A phenylalanine lay in the middle of the site, on one of two neighboring strand segments, with acidic residues to one side and an isoleucine and two leucines to the other. It belonged to the target, the sporulation protein YabP from Eubacteriales. All structures and shifts in binding described here came from computation, not from experiment.

Target sequence: MNDTNNRVPVKLNGQDVNIQNREKIKVTGVNDIIGFDETFVDIETELGKMLIRGEGLKIARLSLEQHELVINGYVYSCEYEDTNKNKKGIVGRIFR

The first template was a 74-residue minibinder: SLENLRYSISAEAEPGVEIEAKVRKRDGRLFILAFDKEGNVASFEVPASDRTQVFDVTVGGRPVTLTVRPEPLN

This is the structural model for those sequences.
């Protein structure tokens, strides 16, 4: 059951988000914790800023060296807060 | 009165042990996070105070002293 020993994953600017039973969320590619309380965790990631909302949120693991974050608590949402990337690709393909 | 205070945090650990710490205030409570390079954390909340607060915690099995200081402008 060692999927890391026999695989070569293709992972460009890689990030994974895993939400287990809406009571745990594991995020990779984490570069910094910007803000947190029991209702949200705001993080900087390889792919931009990310906002995690919920109730009873508590950080269970954090390694900026390994770019890993684990949060326990009831998960409402996990969303990217794009301010720079949201429409450039679509407009560039269609109009320009 | 406490609603106008902001807070800073520092961590003291054994020589060669690198600990980062963060503090955030919400609704009269302070949310405190201390973590090492290996992913171990100490995470807890306390009532906000207008006095310096000192917490002895364990991160990755190592003793860490956290000092939370109210900022004079808030």

The binder met the target with three strands. Strand 2 presented Lys22, Arg24 and Arg26 to the target's Asp32 to Asp37 stretch. Strand 3 laid Phe31, Leu33 and Phe35 across that central phenylalanine, Phe36, and the target's Ile59, Leu62 and Leu64. Strand 4 ran beside target residues 58 to 62, with a hydrogen bond joining the backbones of binder Gly39 and target Leu62. Each design made one edit to the template, meaning the best binder so far.

The first design carried p.Glu20Arg on strand 2, where the glutamate only grazed target Leu64. Computed binding went up, and this design became the template. Arg20 lay just within reach of target Asp32 and Leu64, and binder Arg24 gained contact with target Gly35. With so little direct contact, the benefit probably came from trading a negative charge for a positive one near an acidic surface.

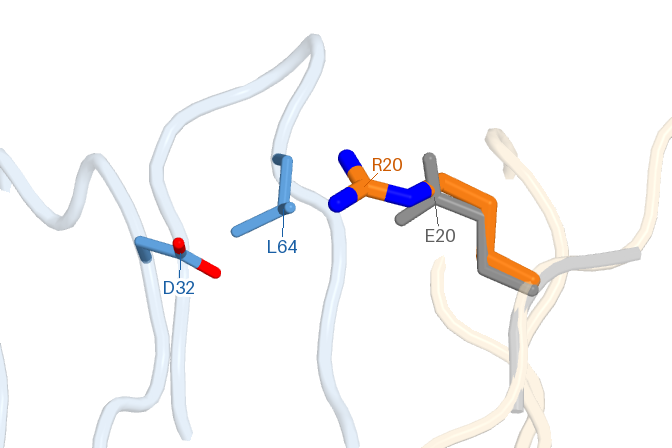
The p.Glu20Arg edit near target Asp32 and Leu64, with the old side chain gray, the new one orange and target residues blue. Only one of the repeated predictions is pictured each time, with dashes for its possible hydrogen bonds; some don't hold up in repeat predictions, and the text doesn't count them.

In a binder loop, p.Glu38Gln neutralized a residue whose backbone hydrogen-bonded to target Arg61. The predicted effect was neutral, so the template stayed. Glutamine kept the same bond, which did not involve the side chain's charge.

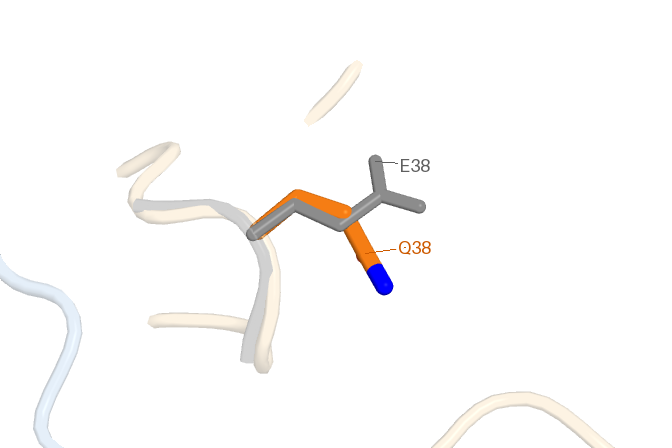
The p.Glu38Gln edit, with no target residue near enough to be drawn.

Next door, binder Lys37 rested against target Glu65 and bonded through its backbone to target Ser63. The edit p.Lys37Arg was predicted to diminish binding. Arginine kept both contacts and added a salt bridge to Glu65, so the contacts did not explain the decline.

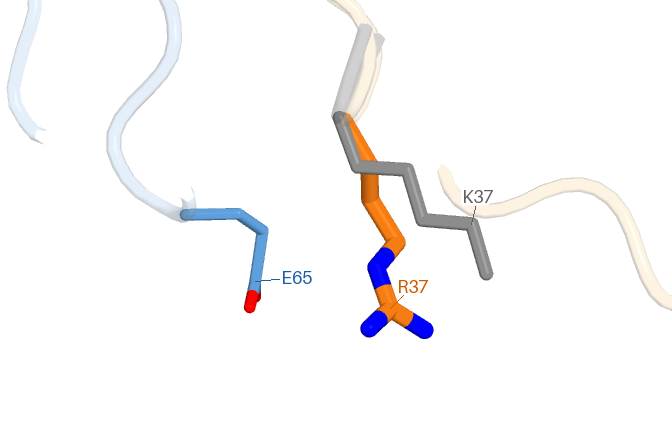
The p.Lys37Arg edit beside target Glu65.

With p.Glu38Trp, a large aromatic group replaced the loop glutamate whose backbone met target Arg61. This was computed to be unfavorable. The backbone bond survived, but binder Arg24 lost its hydrogen bond to target Ile34. Since glutamine had been tolerated, tryptophan's bulk or hydrophobicity was a likelier cause than the missing charge.

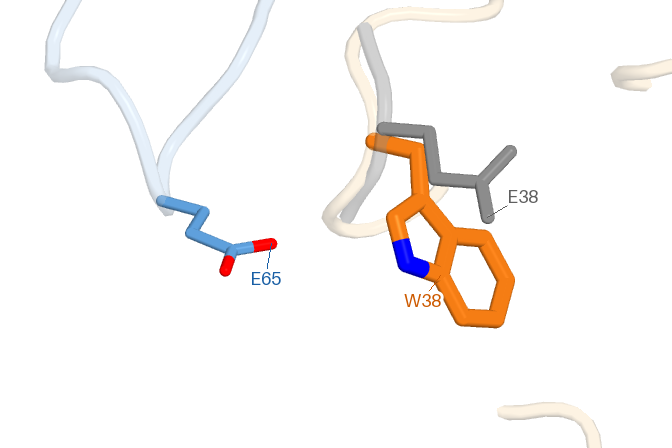
The p.Glu38Trp edit, shown with target Glu65.

On strand 3, p.Arg29Tyr replaced an arginine that formed a salt bridge with the target's Glu38. Computed binding went down sharply. Tyrosine found no lasting partner, and the bond from binder Arg24 to target Ile34 disappeared. Binder Glu45 no longer sat near the like charge of target Glu38, but that relief apparently could not repay the lost bonds.

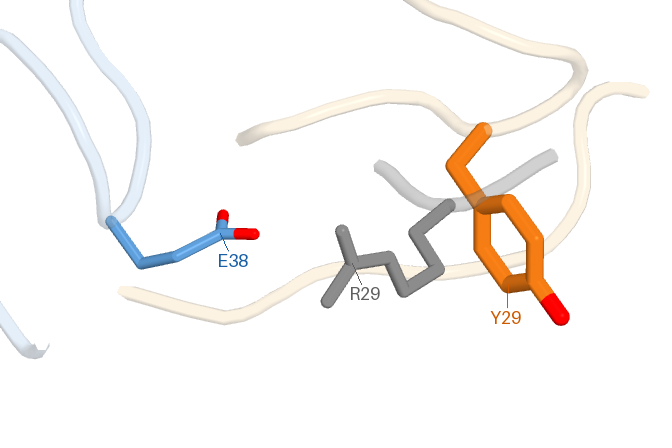
The p.Arg29Tyr edit and the target's Glu38.

Binder Phe35, on the same strand, lay against target Leu62 and Leu64, and p.Phe35Tyr added a hydroxyl to its ring. The predicted effect was strongly negative. Tyrosine still touched both leucines, so the cost may have come from holding a polar group against side chains that cannot hydrogen-bond to it.

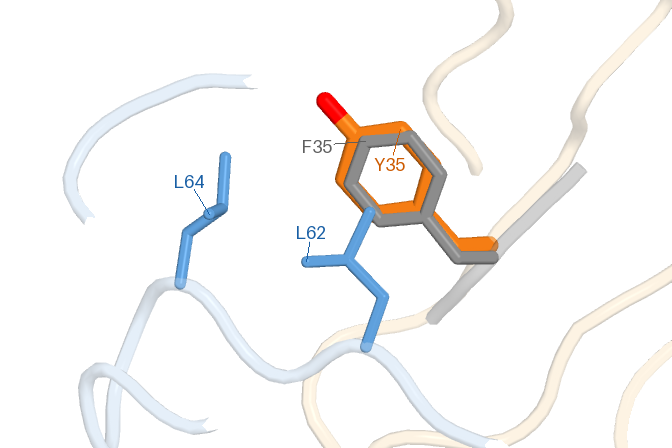
The p.Phe35Tyr edit next to target Leu62 and Leu64.

Another design, p.Phe35Val, exchanged the ring covering those two leucines for a short, branched side chain. It was expected to reduce affinity greatly. The binder could not be placed reliably on the target, leaving its contacts unknown. Taken with tyrosine, the result suggested that this patch called for both reach and a wholly nonpolar surface.

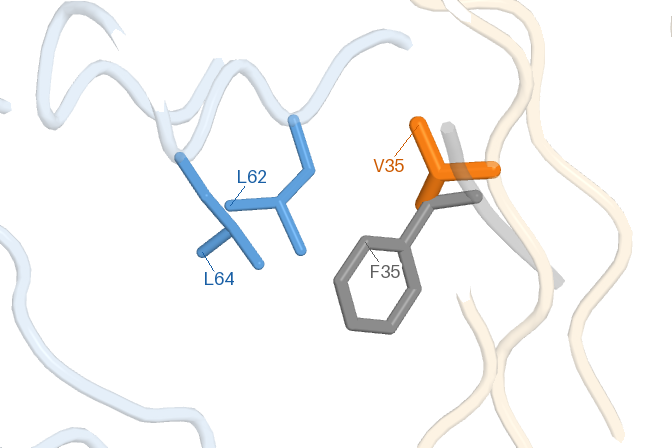
Target Leu62 and Leu64 around the p.Phe35Val edit.

Back on strand 2, p.Arg24Gln shortened a residue that hydrogen-bonded to the backbone of target Ile34 and lay over Gly35 and Phe36. Computed binding fell. Glutamine retained only the Phe36 contact, probably because it lacked the length to cover the ring while also reaching the backbone.

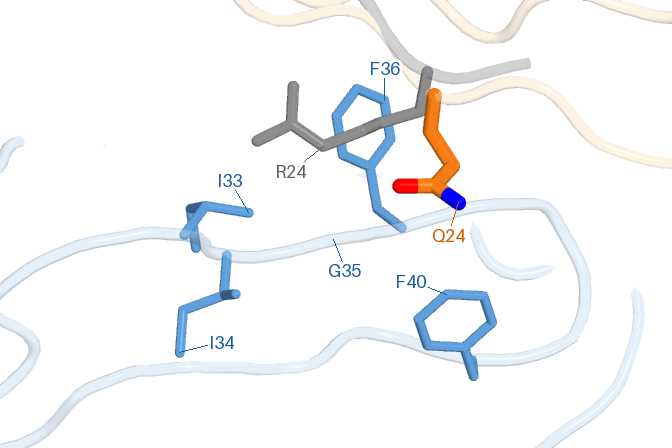
The p.Arg24Gln edit with target Ile33, Ile34, Gly35, Phe36 and Phe40.

Binder Val41, on strand 4, nestled against target Ile59, Ala60, Arg61 and Leu62. Trimming it with p.Val41Ala was computed to be highly unfavorable. No trustworthy arrangement of the complex emerged. Valine both fills space and favors strand geometry, and alanine may have fallen short in either role.

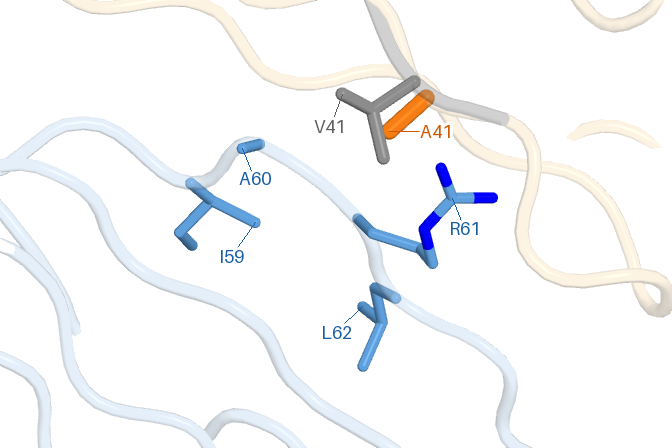
The p.Val41Ala edit among target Ile59, Ala60, Arg61 and Leu62.

The edit p.Phe31Tyr put a hydroxyl on the strand 3 ring that contacted target Phe36, Asp37 and Glu38. Computed binding held about level, and the template kept phenylalanine. Tyrosine preserved the packing and added a hydrogen bond to target Glu38. Here, unlike at binder position 35, the hydroxyl had a polar partner, though that bond perhaps only replaced ones made with water.

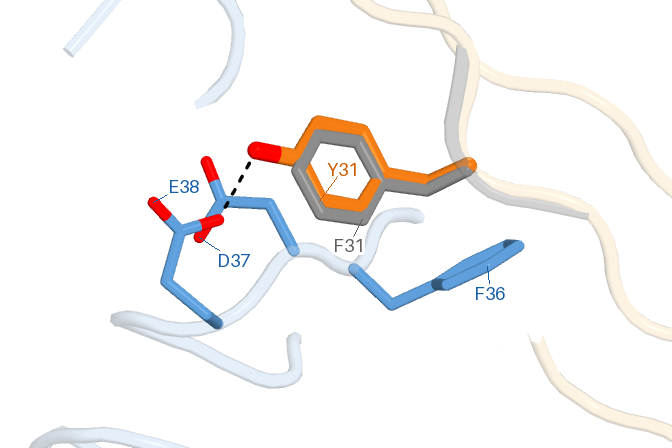
The p.Phe31Tyr edit beside target Phe36, Asp37 and Glu38.

In the middle of strand 3, p.Leu33Phe enlarged a residue seated on target Phe36 and Ile59. The edit was predicted to diminish binding severely. The ring additionally reached target Ile33 and Leu62, but binder Lys22 lost its packing against Ile33, Arg29 its salt bridge, and Lys37 its backbone bond. The extra bulk seemed to pry apart the surrounding interface.

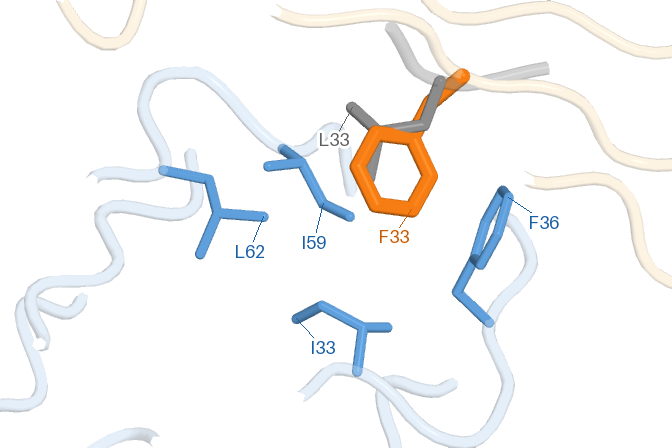
The p.Leu33Phe edit amid target Ile33, Phe36, Ile59 and Leu62.

Binder Lys22 formed a salt bridge with target Asp32, hydrogen-bonded to the backbone of Ile33, and leaned on Ile33 and Phe36. With p.Lys22Asn, computed binding dropped steeply. Asparagine merely brushed the two hydrophobic residues, and elsewhere binder Ser43 lost its packing against target Lys58 while binder Lys37 gained a salt bridge to target Glu65. A short, neutral side chain apparently could not do lysine's several jobs.

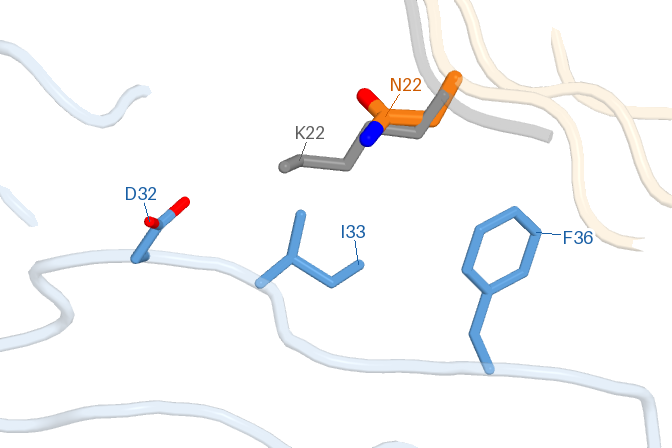
The p.Lys22Asn edit facing target Asp32, Ile33 and Phe36.

On strand 4, p.Ser43Phe replaced a small polar residue that touched target Lys58 and made a backbone hydrogen bond to it. This was predicted to boost binding greatly, and the design became the template, with Arg20 carried along. Phe43 gave up the hydrogen bond but packed against target Phe36, Lys58 and Ile59. Binder Leu33 also gained contact with target Ile33, while Arg24 left target Gly35. The ring most likely covered hydrophobic surface that serine had left open.

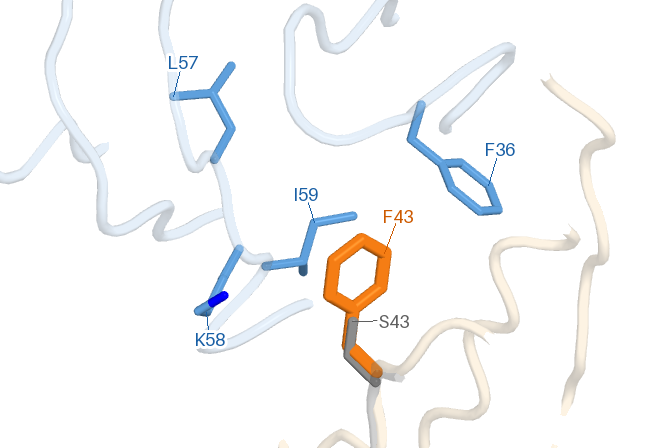
The p.Ser43Phe edit with target Phe36, Leu57, Lys58 and Ile59.

In this template, p.Lys22Leu substituted a nonpolar side chain for the lysine that engaged target Asp32, Ile33 and Phe36. The predicted effect was negative and large, and the modelled complex was too uncertain to read contacts from. Leucine and asparagine both lack lysine's length and charged tip, which pointed to those features as the ones that mattered.

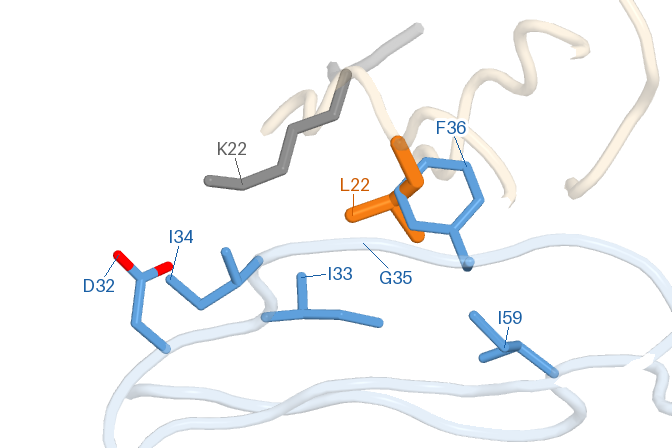
The p.Lys22Leu edit, overlaid on the template's pose, with target Asp32 through Phe36 and Ile59.

The next design, p.Phe31Val, removed the ring that spanned target Phe36, Asp37 and Glu38. It was expected to reduce affinity. Valine touched the first two but not Glu38, although binder Arg24 regained target Gly35. As tyrosine had matched phenylalanine, the breadth of an aromatic ring appeared useful here.

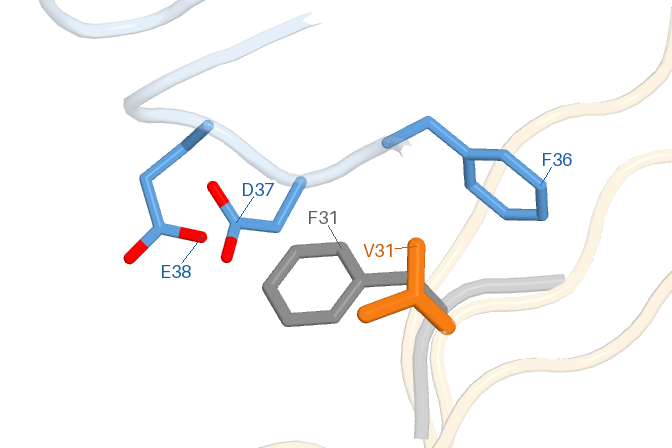
Target Phe36, Asp37 and Glu38 around the p.Phe31Val edit.

Binder Arg26, on strand 2, lay against target Asp37 and formed a salt bridge with it. The edit p.Arg26Asn left computed binding essentially unchanged and was not carried forward. Asparagine stayed against Asp37 and hydrogen-bonded to it, while binder Arg24 picked up target Gly35. A neutral hydrogen-bond donor seemed sufficient for this aspartate.

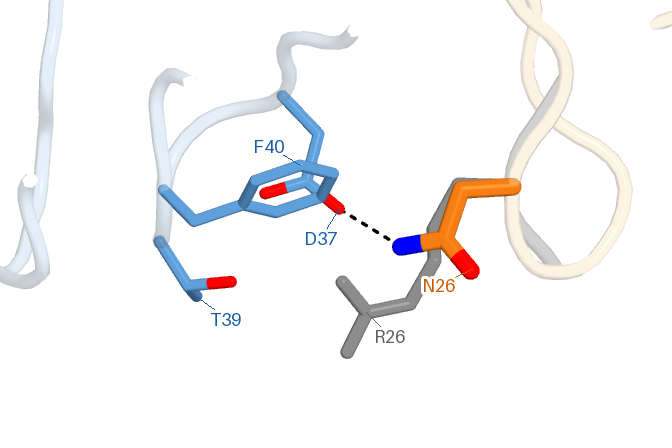
The p.Arg26Asn edit near target Asp37, Thr39 and Phe40.

With p.Leu33Val, a smaller residue took the place of the leucine that now contacted target Ile33, Phe36 and Ile59. The edit was computed to be unfavorable. Valine touched target Phe36, Ile59 and Leu62 but not Ile33, and binder Lys22 lost its bond to the Ile33 backbone. Both larger and smaller residues had disturbed Lys22, suggesting that leucine's size helped seat its neighbors.

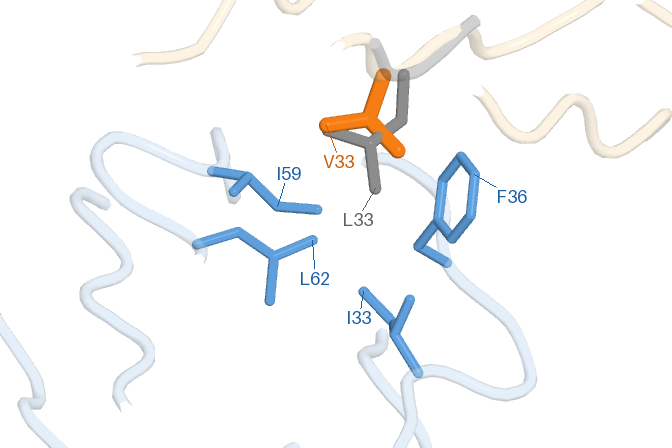
The p.Leu33Val edit among target Ile33, Phe36, Ile59 and Leu62.

The edit p.Phe43Tyr added a hydroxyl to the ring resting on target Phe36, Lys58 and Ile59. Its predicted effect was negligible, and the template stood. Tyrosine made the same contacts, consistent with the ring doing the work and the hydroxyl finding room.

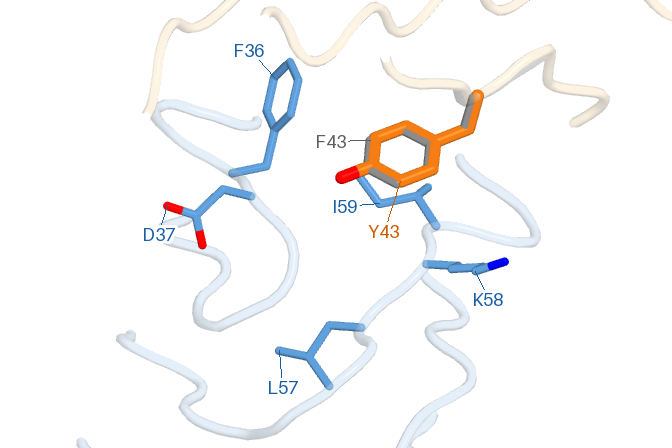
The p.Phe43Tyr edit with target Phe36, Asp37, Leu57, Lys58 and Ile59.

In p.Arg24Phe, an aromatic ring replaced the arginine that lay on target Phe36 and bonded to the backbone of Ile34. Computed binding went down. Phenylalanine contacted target Gly35, Phe36 and Phe40 but, like glutamine, made no bond to Ile34. Wider packing apparently did not make up for that bond or for the positive charge.

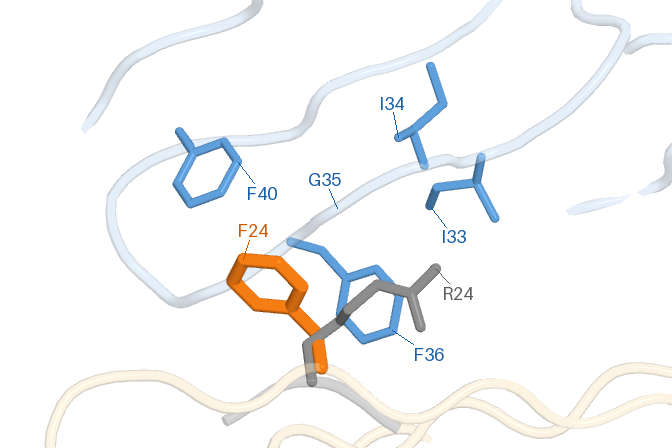
The p.Arg24Phe edit beside target Ile33, Ile34, Gly35, Phe36 and Phe40.

The best design overall combined p.Glu20Arg and p.Ser43Phe. Together they were expected to enhance affinity greatly over the starting binder, and the interface was modelled with confidence.

Final sequence: SLENLRYSISAEAEPGVEIRAKVRKRDGRLFILAFDKEGNVAFFEVPASDRTQVFDVTVGGRPVTLTVRPEPLN

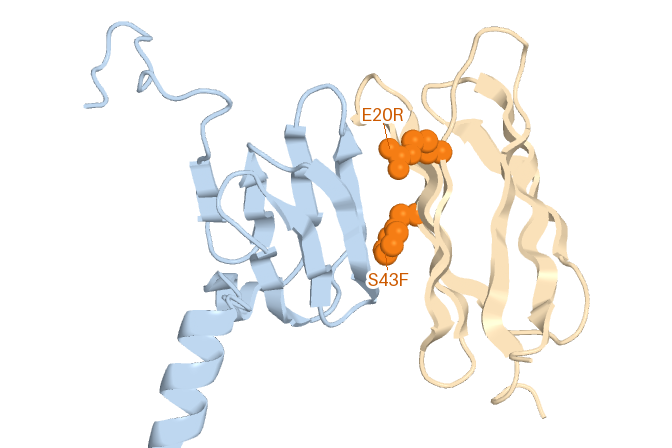
The whole final complex, with the target pale blue, the binder pale orange, and binder Arg20 and Phe43 as orange spheres.

The predictions favored a binder that covered the target's Phe36, Ile59, Leu62 and Leu64 with closely fitted hydrophobic side chains. That meant leucine at binder position 33, phenylalanine at 35, valine at 41, and an aromatic ring, either phenylalanine or tyrosine, at 31 and 43. Around this core they favored positive residues facing the target's acids and exposed backbone: Lys22 for Asp32 and Ile33, Arg24 for Ile34, Arg29 for Glu38, and arginine over glutamate at position 20. Arginine and asparagine served about equally at binder position 26, as did glutamate and glutamine at 38.

The edits to avoid, by these predictions, were shrinking binder positions 31, 33, 35 or 41, enlarging 33 to phenylalanine, adding a hydroxyl at 35, and giving up the long basic side chains at 22, 24 or 29. In the loop, arginine at 37 and tryptophan at 38 were also disfavored. Extra contacts alone did not ensure better computed binding, and the largest predicted gain came from adding a ring beside the target's Phe36 while the surrounding salt bridges stayed in place.